The target is a DUF6484 domain-containing protein from Burkholderiales.

Target sequence: MQSRAAVLRSEPLPSVVVGELIAITDDGATPLVLYPGQPGTAALRARSVLDLHGAHIGAQVTLMFENGDAALPIVTGVLRPAAGWPLADRPDQVQLDSDGQRMLVSAKKELTLRCGKASITLTEAGKVLIQGSYVSSRSTGVNRIKGGSVQLN

Starting minibinder: SRLREAIIRLKAILEIYLENPDLGMSERHLARILSAARGIARETGSERLARVAREIREAHGRDPARMRRAMAEGVAILERMLQ

Computed backbone of the complex, before any changes:
């Protein structure tokens, strides 16, 4: 481990710094981190490129620094524990996150949302297939159906 | 050193809870704090820090003022260890 004097005075920060997420304060807005060789002994306020929550507290995190300033860390990632991935006990789950504005999911040939007997399928040929034992379509405004033909019963 | 890093870490955790009185301390976080405090007390021979750990355990969930006093004493002890 480098001496604190050498880290603080004359050398740039390492390319990768691994620290620990100690807490999240201000109702989830402010992560607090510690890392070896940091200025002072108090936890540092950090910004984050990812969503952090209570399960991440105590985890190792990767850090960047605004303008190379050792007092201004940015959390860039959460290291996975050696004992397991967060979803190790739930291998049948998929989680999707969005930035709150737009989510795009695409595939070249086919995209399917399926739950048991119900599905929605989009194909390369331009088909949209909706199948289930019960299908409901409801709108407080216009519920518009247009096609070259419409078959009912 | 490993000991110095442990002291810095525990001090920082206690400071966060002192500075954020509305931040709840779960049983999981309490257990980690107590394990760290007992470990540091054992390695340094600090009976005062061992007493602080007992006070935190006894006050948790029962006496917030007593708990805050114990945590503040813990920070003071740990700060002296870092000098």
């Amino acid at each position: 481990m480098q001496s604190r004097a050498a880290v603080l005075r004359s050398e740039p920060l390492p390319s990768v710094v691994v620290g620990e997420l100690i807490a999240i304060t201000d109702d989830g807005a402010t992560p607090l981190v510690l890392y070896p060789g940091q200025p002072g002994t108090a936890a540092l306020r950090a910004r984050s490129v990812l969503d952090l929550h209570g399960a991440h507290i105590g985890a190792q995190v990767t850090l960047m620094f605004e303008n190379g300033d050792a007092a201004l860390p940015i959390v860039t990632g959460v290291l996975r524990p050696a004992a397991g991935w967060p979803l190790a006990d739930r291998p049948d789950q998929v989680q999707l996150d969005s930035d709150g504005q737009r989510m795009l999911v695409s595939a070249k040939k086919e995209l399917t949302l399926r739950c048991g007997k119900a599905s929605i399928t989009l194909t390369e040929a331009g088909k949209v297939l909706i199948q289930g034992s019960y299908v409901s379509s409801r709108s407080t405004g216009v519920n518009r159906i247009k096609g070259g033909s419409v078959q009912l019963n | 050193s490993r000991l110095r890093e442990a002291i810095i870490r525990l001090k920082a955790i206690l400071e966060i809870y002192l500075e954020n009185p509305d931040l709840g301390m779960s049983e999981r976080h309490l257990a980690r704090i107590l394990s760290a405090a007992r470990g540091i007390a054992r390695e340094t021979g600090s009976e005062r820090l061992a007493r602080v750990a007992r006070e935190i355990r006894e006050a948790h969930g029962r006496d917030p003022a007593r708990m805050r006093r114990a945590m503040a004493e813990g920070v003071a002890i740990l700060e002296r260890m870092l000098q």

All structures and binding effects described here are computational predictions, with no experimental measurement behind them.

## Trial 1: A12F and R32S

A12F enlarges a binder alanine resting on target L34, and R32S removes a salt bridge to target E20. The pair ranks far lower than the starting design and is dropped. The variant cannot be placed reliably, so crowding at position 12 and the lost charge pair remain only possible causes.

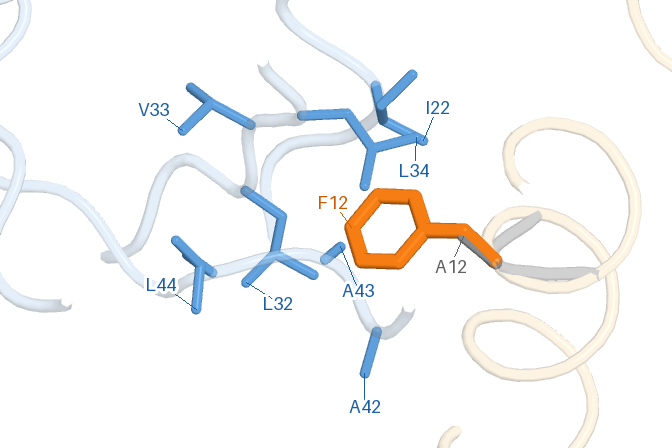
A12F is overlaid on the earlier pose, with the old side chain gray, the new one orange and target residues, including L34, A42 and A43, blue. Throughout, dashed lines are the polar contacts of just the one model drawn; the discussion ignores those that don't recur across predictions.

## Trial 2: I16V and H29Q

I16V shortens a side chain touching target I22, A23 and L32, while H29Q replaces one that grazes target I57. The variant outperforms the start in silico, and both substitutions are kept. V16 lies against target L32, and Q29 still only brushes I57. These contacts do not explain the gain, and neither substitution is tested alone.

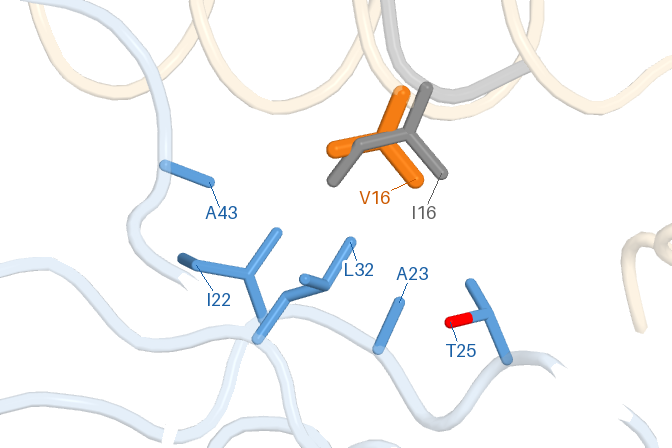
I16V is shown with target I22, A23 and L32.

## Trial 3: R9K and R28Y

R9K alters an arginine that pairs with target E20 and leans on L34. R28Y replaces one that hydrogen-bonds to the target backbone at G54 and I57. The combination is predicted to be neutral and is not adopted. K9 keeps the salt bridge and touches target I22 and L34, whereas Y28 scarcely reaches I57. Either both changes are tolerated or their effects cancel.

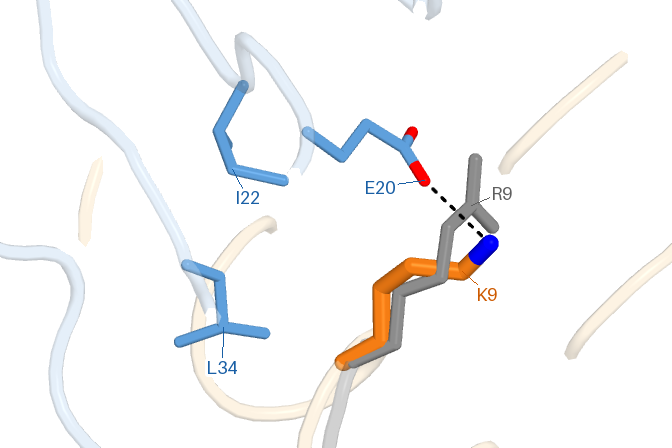
R9K appears beside target E20, I22 and L34.

## Trial 4: V16N

V16N puts a polar amide on the binder's first helix, where valine meets target L32. It is computed to be strongly unfavorable, so valine stays. No dependable pose emerges, but asparagine probably pays to shed water against a nonpolar surface that offers little hydrogen bonding in return.

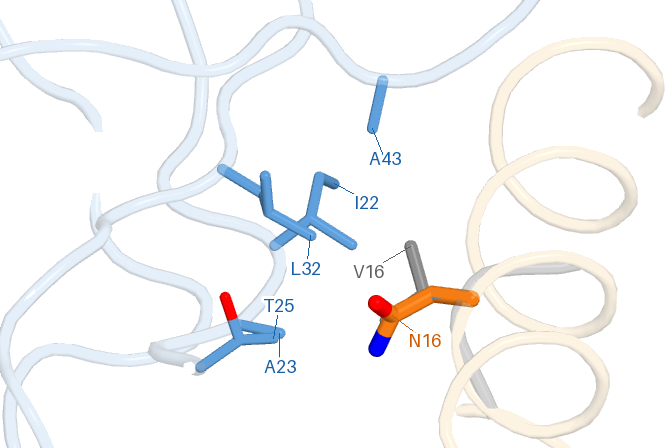
V16N is superimposed on the earlier pose near target I22, A23 and L32.

## Trial 5: V16T and Q29Y

V16T brings a hydroxyl to the contact with target L32, and Q29Y enlarges the residue skimming target I57. The variant ranks lower than the best design so far and is set aside.

T16 meets target I22 and A43 instead, and Y29 covers target I57 and G58. Binder Y17 and L23 gain contacts, but binder K11 loses its hydrogen bond to target T41. A preference for nonpolar residues at position 16 would fit, although Q29Y may contribute.

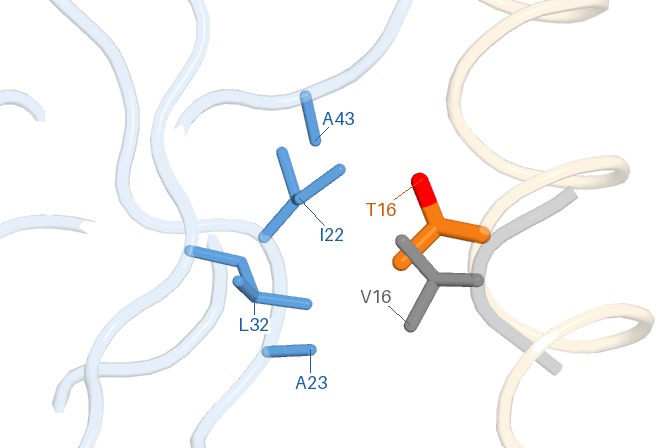
V16T is drawn among target I22, A23, L32 and A43.

## Trial 6: N20Y and L30N

N20Y changes a binder loop residue in faint contact with target T25, and L30N changes a second-helix residue with no consistent target partner. Together they are predicted to be beneficial, and both carry forward. Y20 lies across target T25 and L32 and hydrogen-bonds to R45, while N30 remains unengaged. Tyrosine, offering both a broad ring and a hydroxyl, is the likelier contributor, though this trial does not isolate it.

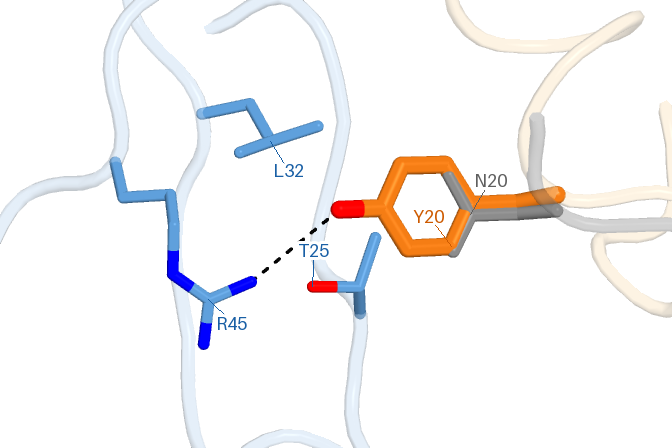
N20Y is shown with target T25, L32 and R45.

## Trial 7: E15I and Q29H

E15I replaces a glutamate that just reaches target A42, and Q29H replaces a glutamine now resting on target I57. This pair underperforms badly in silico and is discarded. I15 has no stable target contact, and H29 still meets I57, so the contacts leave the large drop unexplained.

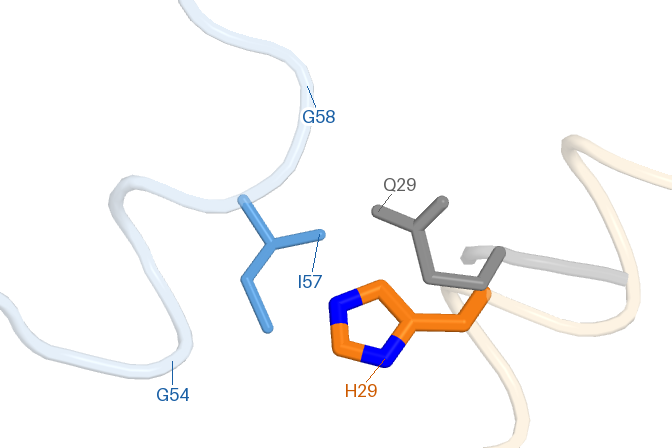
Q29H appears near target G54, I57 and G58.

## Trial 8: Y20D and R28N

Y20D removes the tyrosine engaging target T25, L32 and R45. R28N shortens the arginine bonded to the target backbone at G54 and I57. The result ranks far lower, and neither is kept.

D20 hardly meets T25, N28 falls out of contact, and the bond from binder K11 to target T41 disappears. Since R28 is replaced without net cost in trial 3, losing the aromatic ring is the more plausible cause.

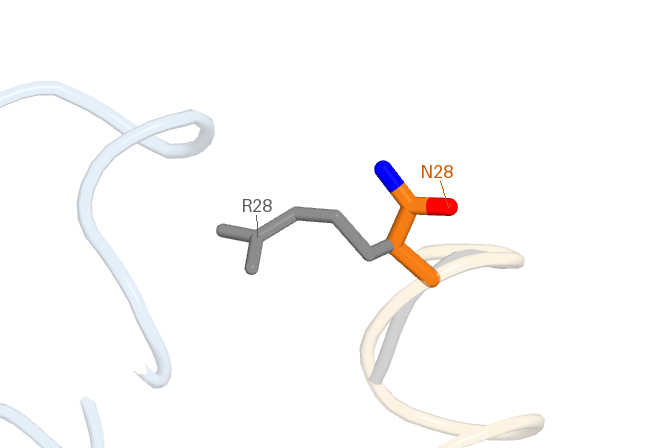
R28N is shown with the old binder overlaid on the new pose and no target residue near enough to draw.

## Trial 9: I8M and R32Q

I8M changes the side chain against target T41, and R32Q neutralizes a partner of target E20. The pair is computed to be unfavorable and is dropped. M8 preserves the T41 contact, but Q32 finds no lasting partner, which suggests that the cost lies in losing the arginine.

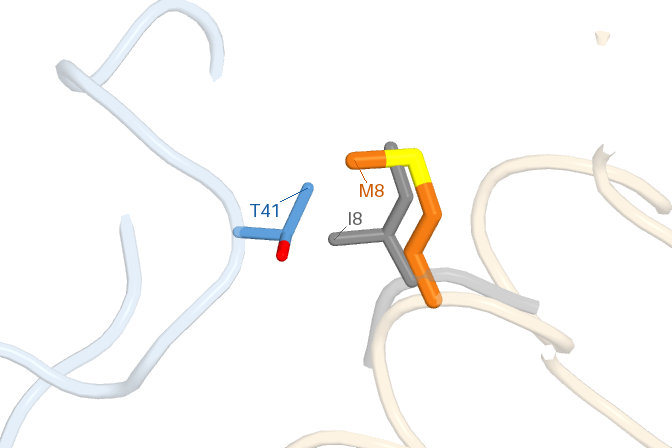
I8M is drawn beside target T41.

## Trial 10: A12I and R32Q

A12I adds branched bulk where alanine meets target L34, while R32Q again removes a salt bridge to target E20. Predicted to be strongly deleterious, the variant is rejected.

I12 reaches target L34, T41, A42 and A43, but binder I8 loses target T41 and binder R28 loses its bond to target G54. Because trial 9 shares R32Q and falls less far, isoleucine probably adds a penalty by wedging neighboring contacts apart.

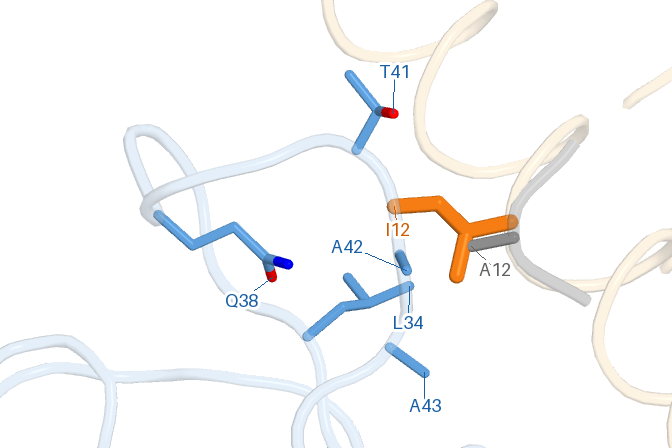
A12I is shown among target L34, T41, A42 and A43.

## Trial 11: Y20L

Y20L puts leucine in place of the tyrosine contacting target T25, L32 and R45. It ranks lower, and tyrosine is retained. L20 holds only T25, suggesting that hydrophobicity alone cannot replace the ring's reach or its hydroxyl.

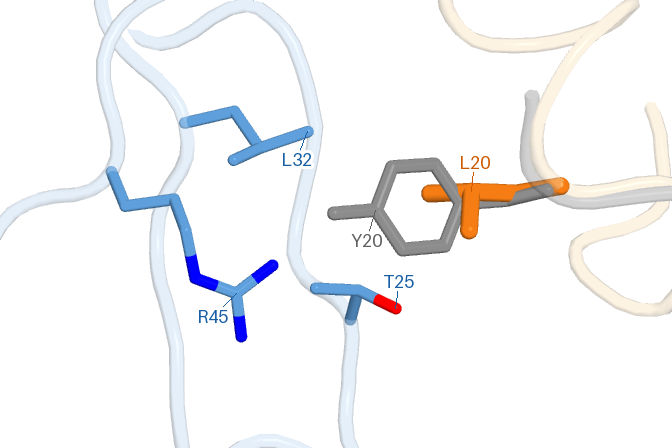
Y20L appears with target T25, L32 and R45.

## Trial 12: E5W

E5W places tryptophan early in the first helix, where glutamate has no regular target contact. The substitution is computed to be favorable and joins the best design so far. W5 spreads over target L34, Y35, P36 and Q38, and binder A12 gains target A42, although binder R9 lies less closely against target E20. The large indole probably helps by burying additional surface at the edge of the interface.

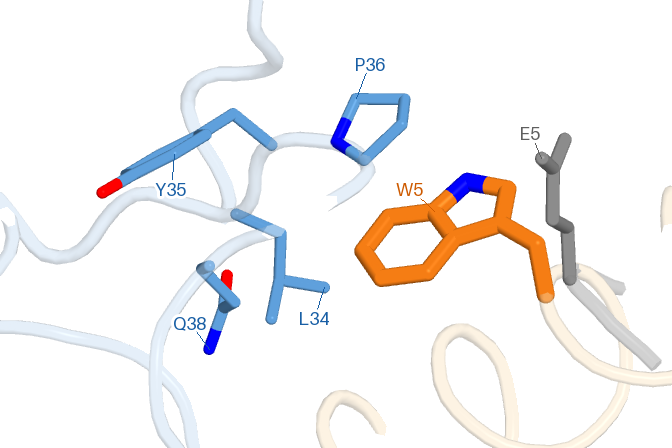
E5W is shown with target L34, Y35, P36 and Q38.

## Trial 13: W5L and R32T

W5L shrinks the residue covering target L34, Y35, P36 and Q38. R32T replaces an arginine now modelled against target G58, bonded to its backbone. The variant underperforms in silico and is not kept. Neither L5 nor T32 maintains a target contact, so both may be too short, but their effects cannot be separated.

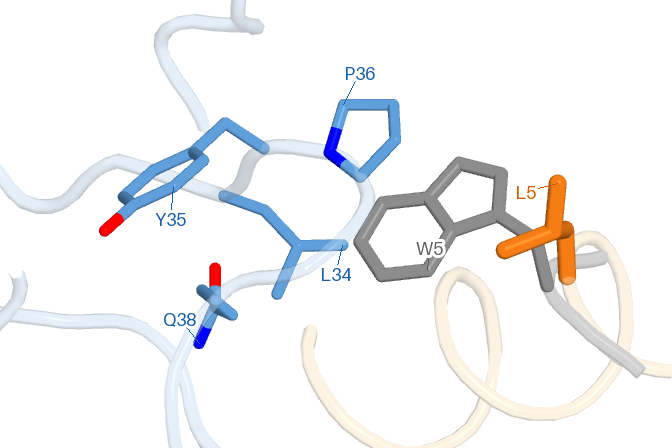
W5L is drawn near target L34, Y35, P36 and Q38.

## Trial 14: I13V

I13V trims one carbon from the binder side chain resting on target I22. It is predicted to be deleterious, so isoleucine stays. V13 still touches I22, but presumably fills the space less completely.

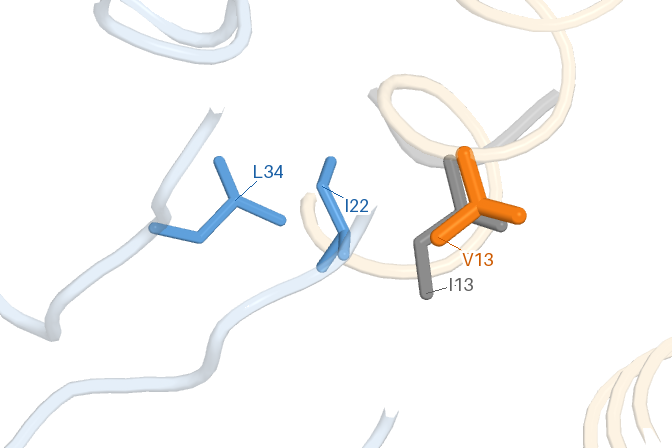
I13V appears beside target I22 and L34.

## Trial 15: A12R and Q29Y

A12R introduces a long, charged side chain where alanine meets target L34 and A42. Q29Y replaces a glutamine that touches target I57 and bonds to its backbone. The pair ranks far lower and is discarded.

R12 hydrogen-bonds to the target backbone at G40 and T41, and Y29 bonds to target E20. However, binder W5 and R9 lose target L34, and binder I8 loses T41. Bulk at position 12 again seems to gain contacts at its neighbors' expense.

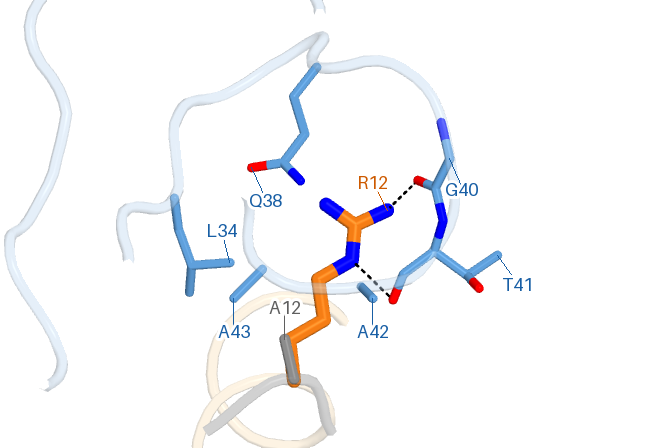
A12R is shown among target L34, Q38, G40 and T41.

## Trial 16: E15Y and L23S

E15Y replaces a residue lightly touching target T41 and A42, while L23S removes a loop leucine lying on target T25. The combination is computed to be unfavorable and is not adopted. Neither new residue engages the target consistently. Lost nonpolar contact with T25 is a plausible cause, though replacing E15 may also matter.

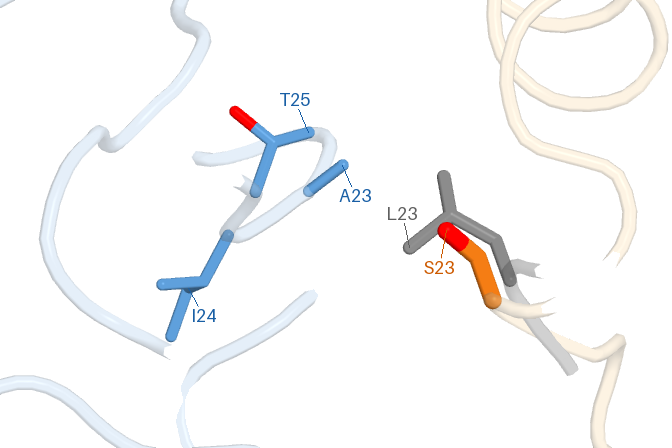
L23S is drawn with target A23, I24 and T25.

## The resulting design

The best design overall comes from trial 12. It carries E5W, I16V, N20Y, H29Q and L30N, ranks far higher than the start, and has a confidently predicted interface.

Final sequence: SRLRWAIIRLKAILEVYLEYPDLGMSERQNARILSAARGIARETGSERLARVAREIREAHGRDPARMRRAMAEGVAILERMLQ

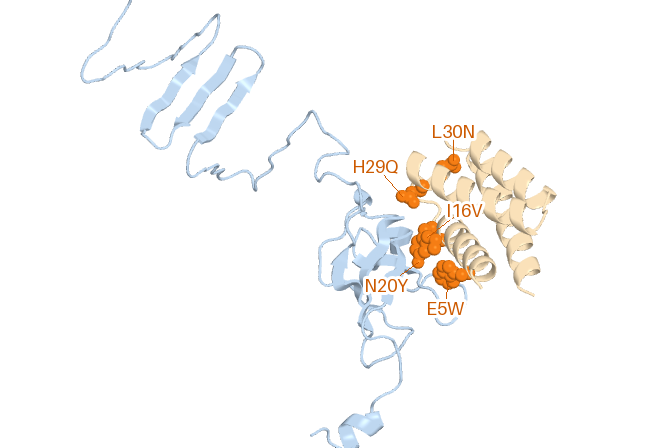
The final complex shows the target in pale blue and the binder in pale orange, with substituted side chains as orange spheres.

## What the target wants

The predictions favor a closely fitted, largely nonpolar binder face over target I22, L32 and L34. On the binder, this means small alanine at 12, isoleucine rather than valine at 13, and a compact hydrophobe such as valine at 16. Large aromatics are favored at either end, with binder W5 on the target loop around P36 and binder Y20 on target T25 and L32, supported by binder L23 at T25.

Around this core, binder I8 and K11 engage target T41, and a positive charge at binder position 9 pairs with target E20. The binder's long polar R28, Q29 and R32 hydrogen-bond to the target backbone at A55, I57 and G58, though R28 appears replaceable.

The predictions argue against polarity at binder position 16 and against losing the ring at 20. Every variant that enlarges binder A12 or replaces its E15 or R32 also ranks lower, although each includes a second substitution. Added bulk appears most useful where it reaches uncovered target surface without displacing the core.